The target is a phage gp6-like head-tail connector protein from Campylobacter.

Target sequence: MKLEILEGGDALFLTLDEVKSWLRVIGDEEDGLLKSLILAAEQFFENHTDRVLMPKKFRATFLNEAAILPKSPVIQISKPQNASVLWDRQTAQILGMTSGEVEFRAGYETIPQIIKIWALNKIASWYENRENVAVGTIVSKFDKSHIDVVLDQFKVRRF

Starting minibinder sequence: HYEYEVESYNITAEELKKRNVKDIPPPPGYPPGTTVVELGGVIFYRFPNGNLKPYEPPPRALITYNPDTKTYSITVEKRRRKKQ

The two are predicted to dock like this:
Amino acid sequence: MKLEILEGGDALFLTLDEVKSWLRVIGDEEDGLLKSLILAAEQFFENHTDRVLMPKKFRATFLNEAAILPKSPVIQISKPQNASVLWDRQTAQILGMTSGEVEFRAGYETIPQIIKIWALNKIASWYENRENVAVGTIVSKFDKSHIDVVLDQFKVRRF
Amino acid sequence: HYEYEVESYNITAEELKKRNVKDIPPPPGYPPGTTVVELGGVIFYRFPNGNLKPYEPPPRALITYNPDTKTYSITVEKRRRKKQ
């Protein structure tokens, strides 16, 4: 299976104003750092859950295999039309296809508030410890914390 | 603990369009002409290209389309609390 991104992925899933309000940061001097932390939280979420956060359009090309869409939550299937689909929560399989292309969008059109709160807390934790990160003091045990347990409910289940 | 109840429906594409739930608009960013339809107590998005998606959070659903008869066969799995 081959996967291509056709559209999307340009915008931050949290605004700087949201993050600044949460952290009580005044001014723009740390905008670069805060943007980096937002991007890191997005990547952490996507790696931890195997879900797409900001909506993207994909093309999946299948070759003699079950046409299970590899990204979720699936927003819409734009090709093929009138598809036969097995939906299991927010994941999908195109039935009657073992070779061909599927175009689909995945991600959250409206990001659940629990994900936003998790991300703000994660960013706050990184921000409070930014001197350790900034001077290259990296302790791998701090990459995952107790606040990340809430993300377990979003992990993708395979068909 | 849950029991699962399975319900199945057959409906033509034409009749499914008439099941529009007028008070629920589709989310922003969905294609123009997307409608919200109801069948058997389950809400779906119906896209202009004929694709169906269960409402979020989606239940487990099997949707098949027969192009010769222009008919959807829709099977939904509903989670129910186990009775004692």
């Amino acid at each position: 299976m081959k996967l291509e991104i056709l559209e999307g992925g340009d915008a931050l899933f949290l605004t700087l104003d949201e993050v600044k309000s949460w952290l009580r940061v005044i001014g723009d001097e740390e905008d670069g750092l805060l943007k980096s932390l937002i991007l890191a939280a997005e990547q952490f979420f996507e790696n931890h859950t195997d879900r797409v956060l900001m909506p993207k359009k994909f093309r999946a090309t299948f070759l003699n295999e079950a046409a299970i869409l590899p990204k979720s939550p699936v927003i819409q299937i734009s090709k093929p039309q009138n598809a036969s689909v097995l939906w299991d929560r927010q994941t999908a399989q195109i039935l009657g296809m073992t070779s061909g292309e599927v175009e689909f969008r995945a991600g959250y059109e409206t990001i659940p508030q629990i994900i936003k709160i998790w991300a703000l807390n994660k960013i706050a934790s990184w921000y409070e410890n930014r001197e350790n990160v900034a001077v290259g003091t990296i302790v791998s045990k701090f990459d995952k914390s107790h606040i990340d347990v809430v993300l377990d409910q979003f992990k993708v289940r395979r068909f | 603990h849950y029991e699962y109840e399975v319900e199945s429906y057959n409906i033509t594409a034409e009749e499914l369009k008439k099941r529009n739930v007028k008070d629920i608009p589709p989310p922003p960013g969905y294609p123009p002409g997307t409608t919200v339809v109801e069948l058997g107590g389950v809400i779906f998005y119906r896209f202009p290209n004929g694709n169906l998606k269960p409402y979020e959070p989606p239940p487990r659903a099997l949707i098949t389309y027969n192009p010769d008869t222009k008919t959807y066969s829709i099977t939904v799995e509903k989670r129910r609390r186990k009775k004692q």

All structures and outcomes below are computed predictions, and none has been tested by experiment.

The G50Y variant is predicted to engage the target far less strongly than the template, meaning the best design so far, here the starting one. Binder Gly50, in strand 4, only grazes target Asn82, but lies between Asn49 and Asn51, which both hydrogen-bond to the target's backbone. With tyrosine, no reliable complex emerges, perhaps because this spot needs glycine's small size or flexibility.

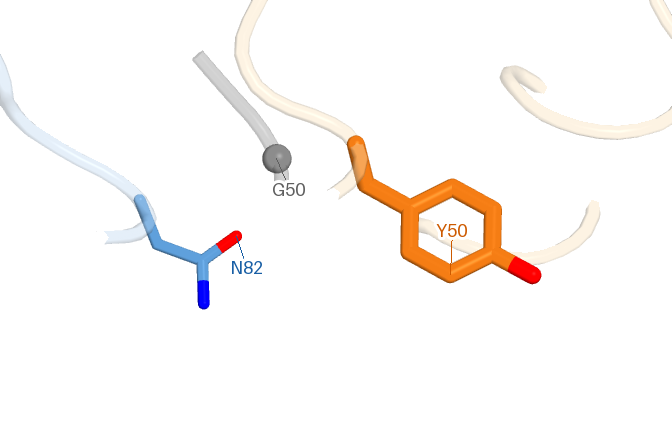
G50Y overlaid on the template's pose near target Asn82, with the old side chain gray, the new one orange and target residues blue. In every panel, a dashed line is a polar contact in that particular model; the text goes by what most predictions agree on, which may be fewer bonds.

Together, P28I, E56D and A61R leave the binder's predicted hold far looser. In the template's loops, Pro28 brushes target Glu109 and Glu56 makes no lasting contact, while Ala61 in strand 5 pairs backbone to backbone with target Trp87. The variant's placement is uncertain, and no single change can be blamed.

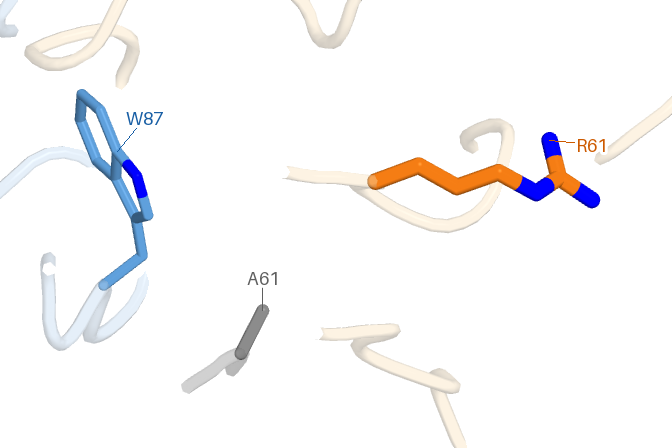
A61R overlaid on the template's pose beside target Trp87.

If the binder acquires A61F, the complex is expected to be less stable. Phe61 keeps the backbone bond to target Trp87 and adds side-chain packing there, while binder Tyr72 loses its hydrogen bond to target Asn82. The contacts offer no clear cause, but extra packing evidently does not guarantee a gain.

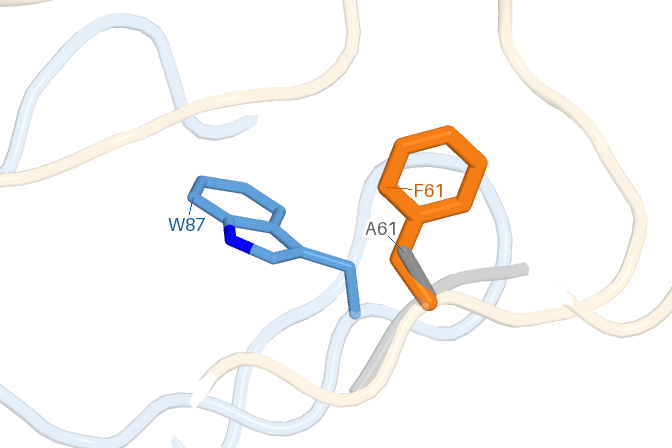
A61F beside target Trp87.

The variant combining N51Q, R60H and L62M engages the target far more weakly in the prediction. In the template, Asn51 hydrogen-bonds to the backbone of target Ile77, Pro80, Asn82 and Ala83, while Arg60 and Leu62 in strand 5 rest against target Asp88 and Leu86. The variant finds no dependable binding arrangement. Glutamine's extra methylene could push the amide out of register, though the other changes may contribute.

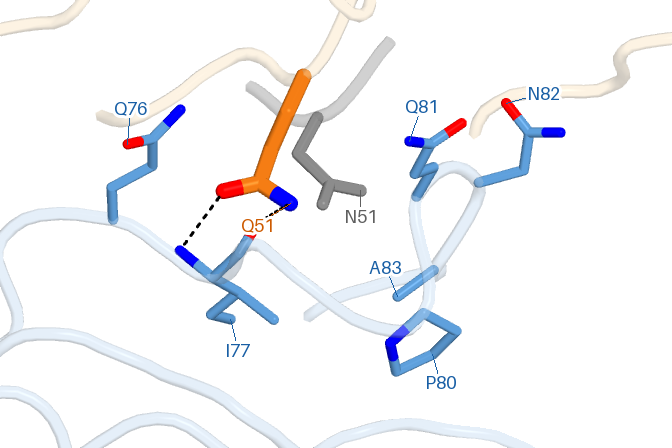
N51Q with target Gln76, Ile77, Pro80, Gln81, Asn82 and Ala83.

E56A leaves the modelled hold about as it was. Neither glutamate nor alanine at this loop position keeps steady contact with the target. The bond from binder Tyr72 to target Asn82 disappears again, which suggests it is dispensable.

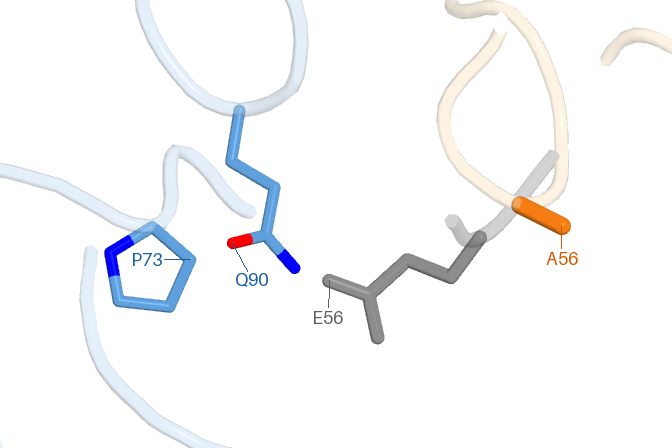
E56A near target Pro73 and Gln90.

With R60H, A61L and Y72N, the complex is predicted to be less stable. Arg60 lies against target Asp88, whereas the shorter, mostly neutral histidine only skims Asp88 and Trp87. Leu61 keeps the backbone pairing with Trp87, and Asn72 in strand 6 lacks the tyrosine's bond to target Asn82. Binder Ile63 gains packing against Trp87, but binder Leu52 loses its backbone bond to that residue. Removing a positive charge beside an aspartate is one plausible cost among several.

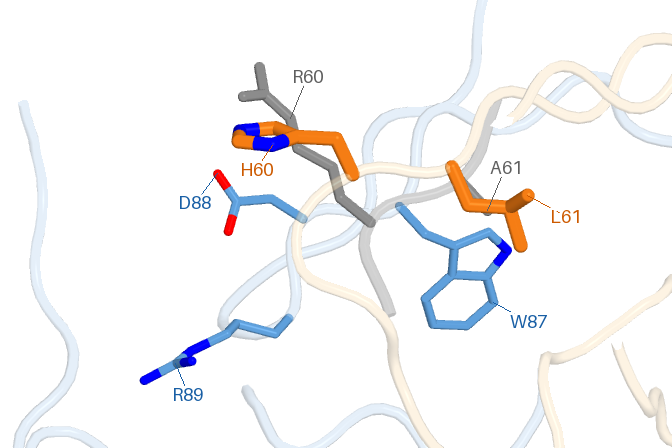
A61L and R60H with target Trp87, Asp88 and Arg89.

The F47G variant is computed to bind less strongly than the template. Phe47 in strand 3 leans on target Gln76, a contact glycine cannot maintain. Binder Lys53 also loses its hydrogen bonds to the backbone of target Val74 and Ile75, while binder Tyr30 trades packing against target Glu109 for a bond to the Ile75 backbone. A side chain at position 47 seems to support the surrounding interface.

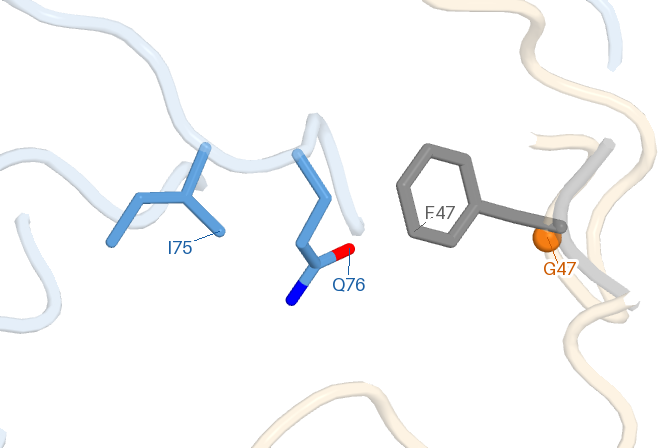
F47G near target Ile75 and Gln76.

K53Q makes the predicted grip far looser. Lys53 in strand 4 hydrogen-bonds to the backbone of target Val74 and Ile75 and lays its chain against Ile75 and Trp87. Glutamine retains the Ile75 bond and the Trp87 packing but gives up the rest, and the bonds from binder Leu52 to Trp87 and Tyr72 to Asn82 also vanish. Lysine's reach and charged tip probably suit these backbone carbonyls better than a shorter, neutral amide.

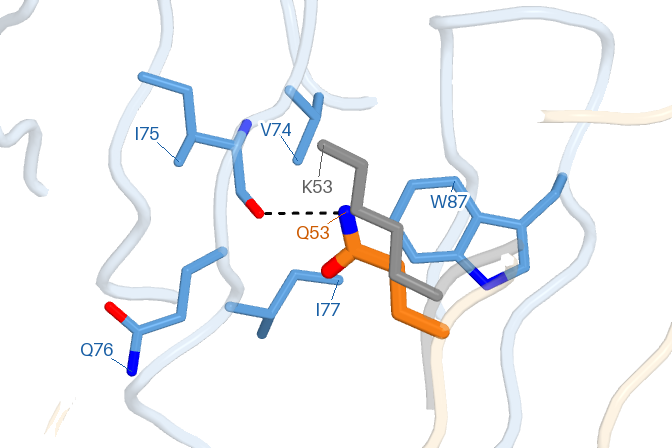
K53Q with target Val74, Ile75, Gln76, Ile77 and Trp87.

Should the binder take on F47A, L52E and P58A, the complex is expected to be far less stable. The changes remove the ring that meets target Gln76, put a charge on the strand 4 residue whose backbone bonds to target Trp87, and replace a loop proline that grazes target Arg89. No trustworthy placement results, so their effects cannot be separated.

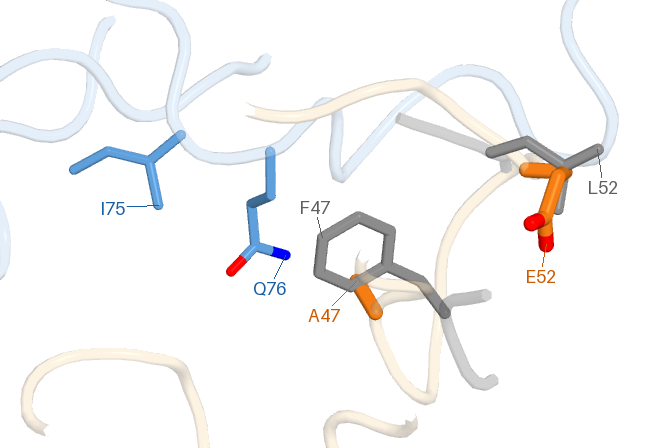
L52E and F47A overlaid on the template's pose near target Ile75 and Gln76.

The G29P variant shows far weaker predicted engagement than the template. Gly29 sits in a loop, in light contact with target Arg105 and Glu109, and with proline the binder has no well-defined position. Proline restricts the backbone and lacks an amide hydrogen, either of which might disturb this loop.

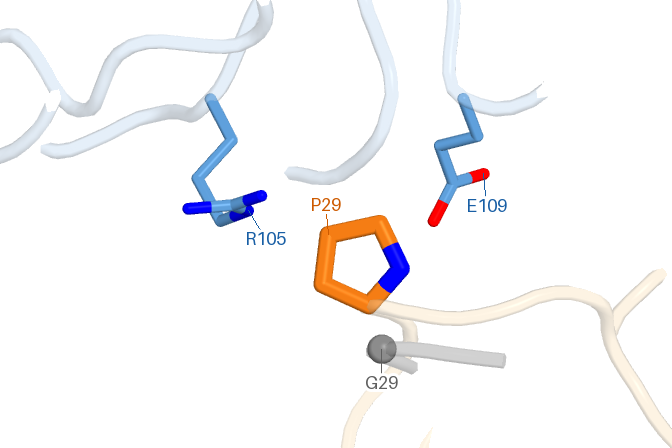
G29P near target Arg105 and Glu109.

K53E leaves the computed hold far looser. Glutamate still lies against target Trp87, but bonds to the backbone of target Ile77 instead of Val74 and Ile75. Binder Leu52, Tyr65 and Tyr72 lose their hydrogen bonds to target Trp87, Ser84 and Asn82, respectively. A carboxylate cannot donate hydrogen bonds to carbonyls, and the result, like that for glutamine, points to a need for a long, positive donor.

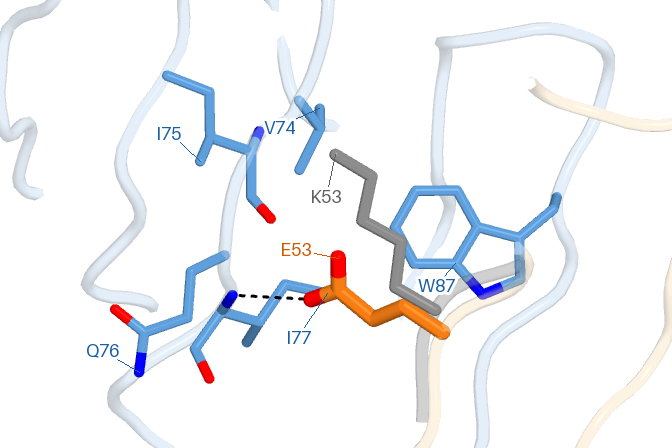
K53E with target Val74, Ile75, Gln76, Ile77 and Trp87.

Given N49D, R60W and R79Q, the complex is predicted to be far less stable. In the template, loop residue Asn49 hydrogen-bonds to the backbone of target Ile77 and Ser78, contacts Gln81 and pairs its own backbone with Asn82. Arg60 meets target Asp88, and Arg79 in strand 6 has no steady partner. The variant cannot be placed with confidence. Aspartate lacks asparagine's side-chain donor, a plausible cause, although the bulky tryptophan may matter too.

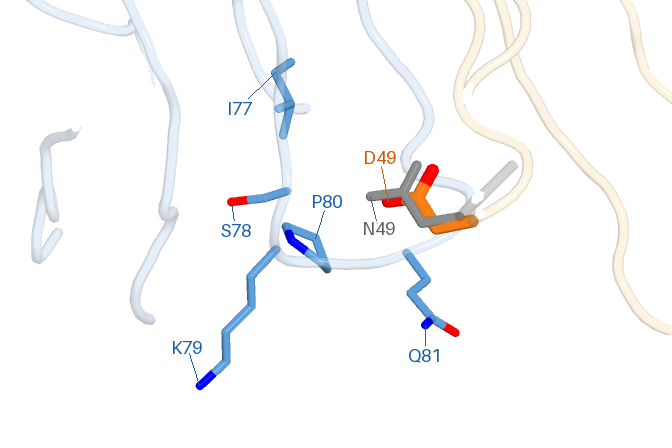
N49D with target Ile77, Ser78, Lys79, Pro80 and Gln81.

The T64I variant is predicted to engage the target more strongly than the template. Thr64 in strand 5 rests against target Ser84, whereas isoleucine touches both Ser84 and Leu95 only lightly. Such faint contacts do not account for the gain by themselves. Isoleucine keeps the β-branching that favors a strand, and its nonpolar surface may better suit the nearby leucine. This variant becomes the template.

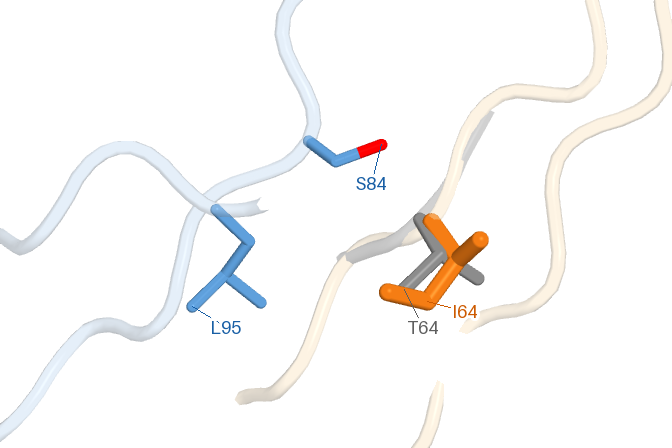
T64I with target Ser84 and Leu95.

F47Q, P58D and P59L together tighten the modelled hold relative to the new template. Gln47 preserves the contact with target Gln76 that glycine lost. In the loop before strand 5, Asp58 touches target Arg89 more lightly than Pro58 does in the template. Leu59, however, forms a backbone-to-backbone hydrogen bond with Arg89, which Pro59 only brushes. Replacing proline frees an amide hydrogen and may extend the strand pairing, though no change is tested alone.

Elsewhere, binder Pro57 and Ile63 gain packing against target Gln90 and Trp87. Binder Tyr30 leaves target Glu109 and bonds to the Ile75 backbone, while Lys53 loses its bond to Ile75 and Tyr72 its bond to Asn82. All three changes join T64I in the template.

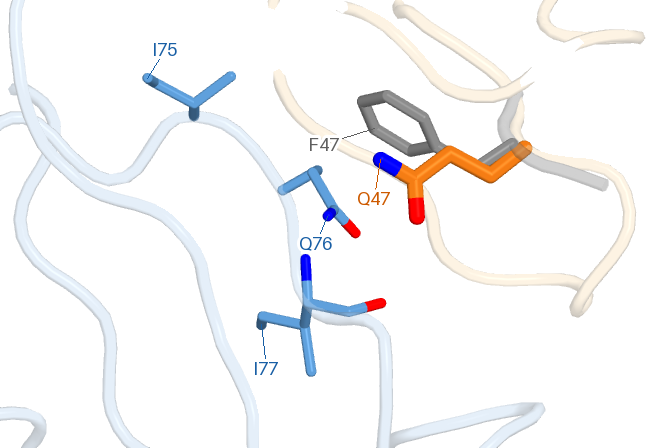
F47Q with target Ile75, Gln76 and Ile77.

If the binder adds P31A, G41D and R79E, the complex is expected to be about as stable as before. Loop residue Pro31 rests on target Gln76, whereas Ala31 bonds to it through the backbone. Loop position 41 stays clear of the target, and Glu79 removes the close approach of like charges between binder Arg79 and target Arg157. Binder Thr34 gains a hydrogen bond to Gln76, and Tyr30 swaps its Ile75 bond for packing against Gln76 and Glu109. These rearrangements bring no net predicted benefit, and the template stays.

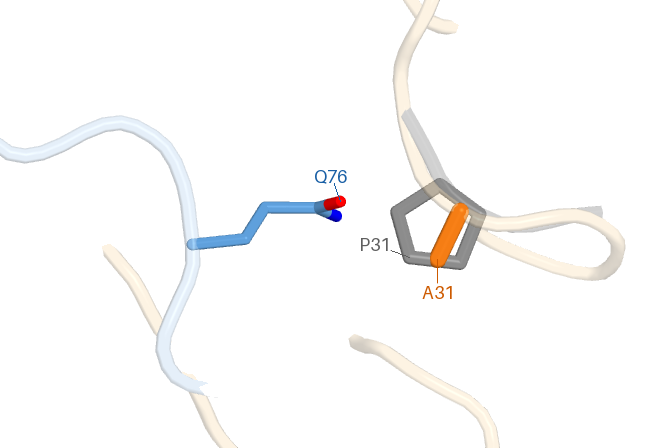
P31A beside target Gln76.

The best design overall carries F47Q, P58D, P59L and T64I. It is predicted to bind better than the starting design, with a confidently modelled interface.

Final sequence: HYEYEVESYNITAEELKKRNVKDIPPPPGYPPGTTVVELGGVIFYRQPNGNLKPYEPDLRALIIYNPDTKTYSITVEKRRRKKQ

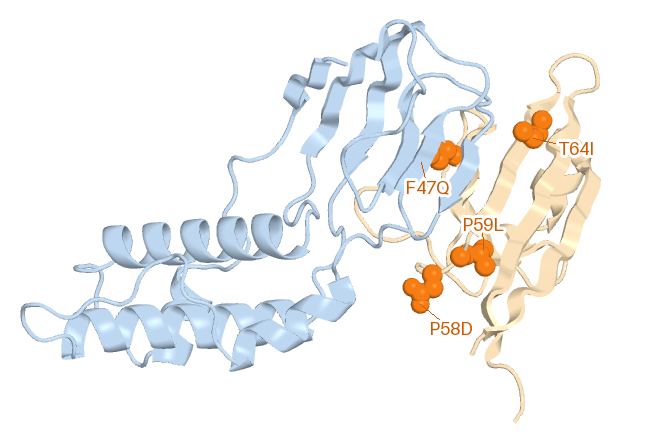
The final complex, with the target pale blue, the binder pale orange and side chains that differ from the start as orange spheres.

For this target, the predictions favor a binder that satisfies exposed backbone. Binder Leu59, Ala61, Ile63 and Tyr65 hydrogen-bond along the target stretch from Ser84 to Arg89, while the short amides of Asn49 and Asn51 bond to backbone between Ile77 and Ala83. Position 53 favors a long, positive side chain that reaches the Val74 backbone and, with Pro54 and Ile63, covers Trp87. Arg60 supplies a salt bridge to target Asp88 in the final complex, and Leu62 gives nonpolar contact with target Leu86. Position 47 appears to need a side chain long enough to meet Gln76, and position 64 favors isoleucine over threonine.

The predictions argue against replacing Gly29 with proline or Gly50 with tyrosine, removing the side chain at 47, or neutralizing or reversing the charge at 53. Bulk at 61 is also disfavored. Changes at 49, 51 and 60 look risky, though they appear only in combinations, whereas the side chain at 56 and the Tyr72 hydrogen bond seem to matter little.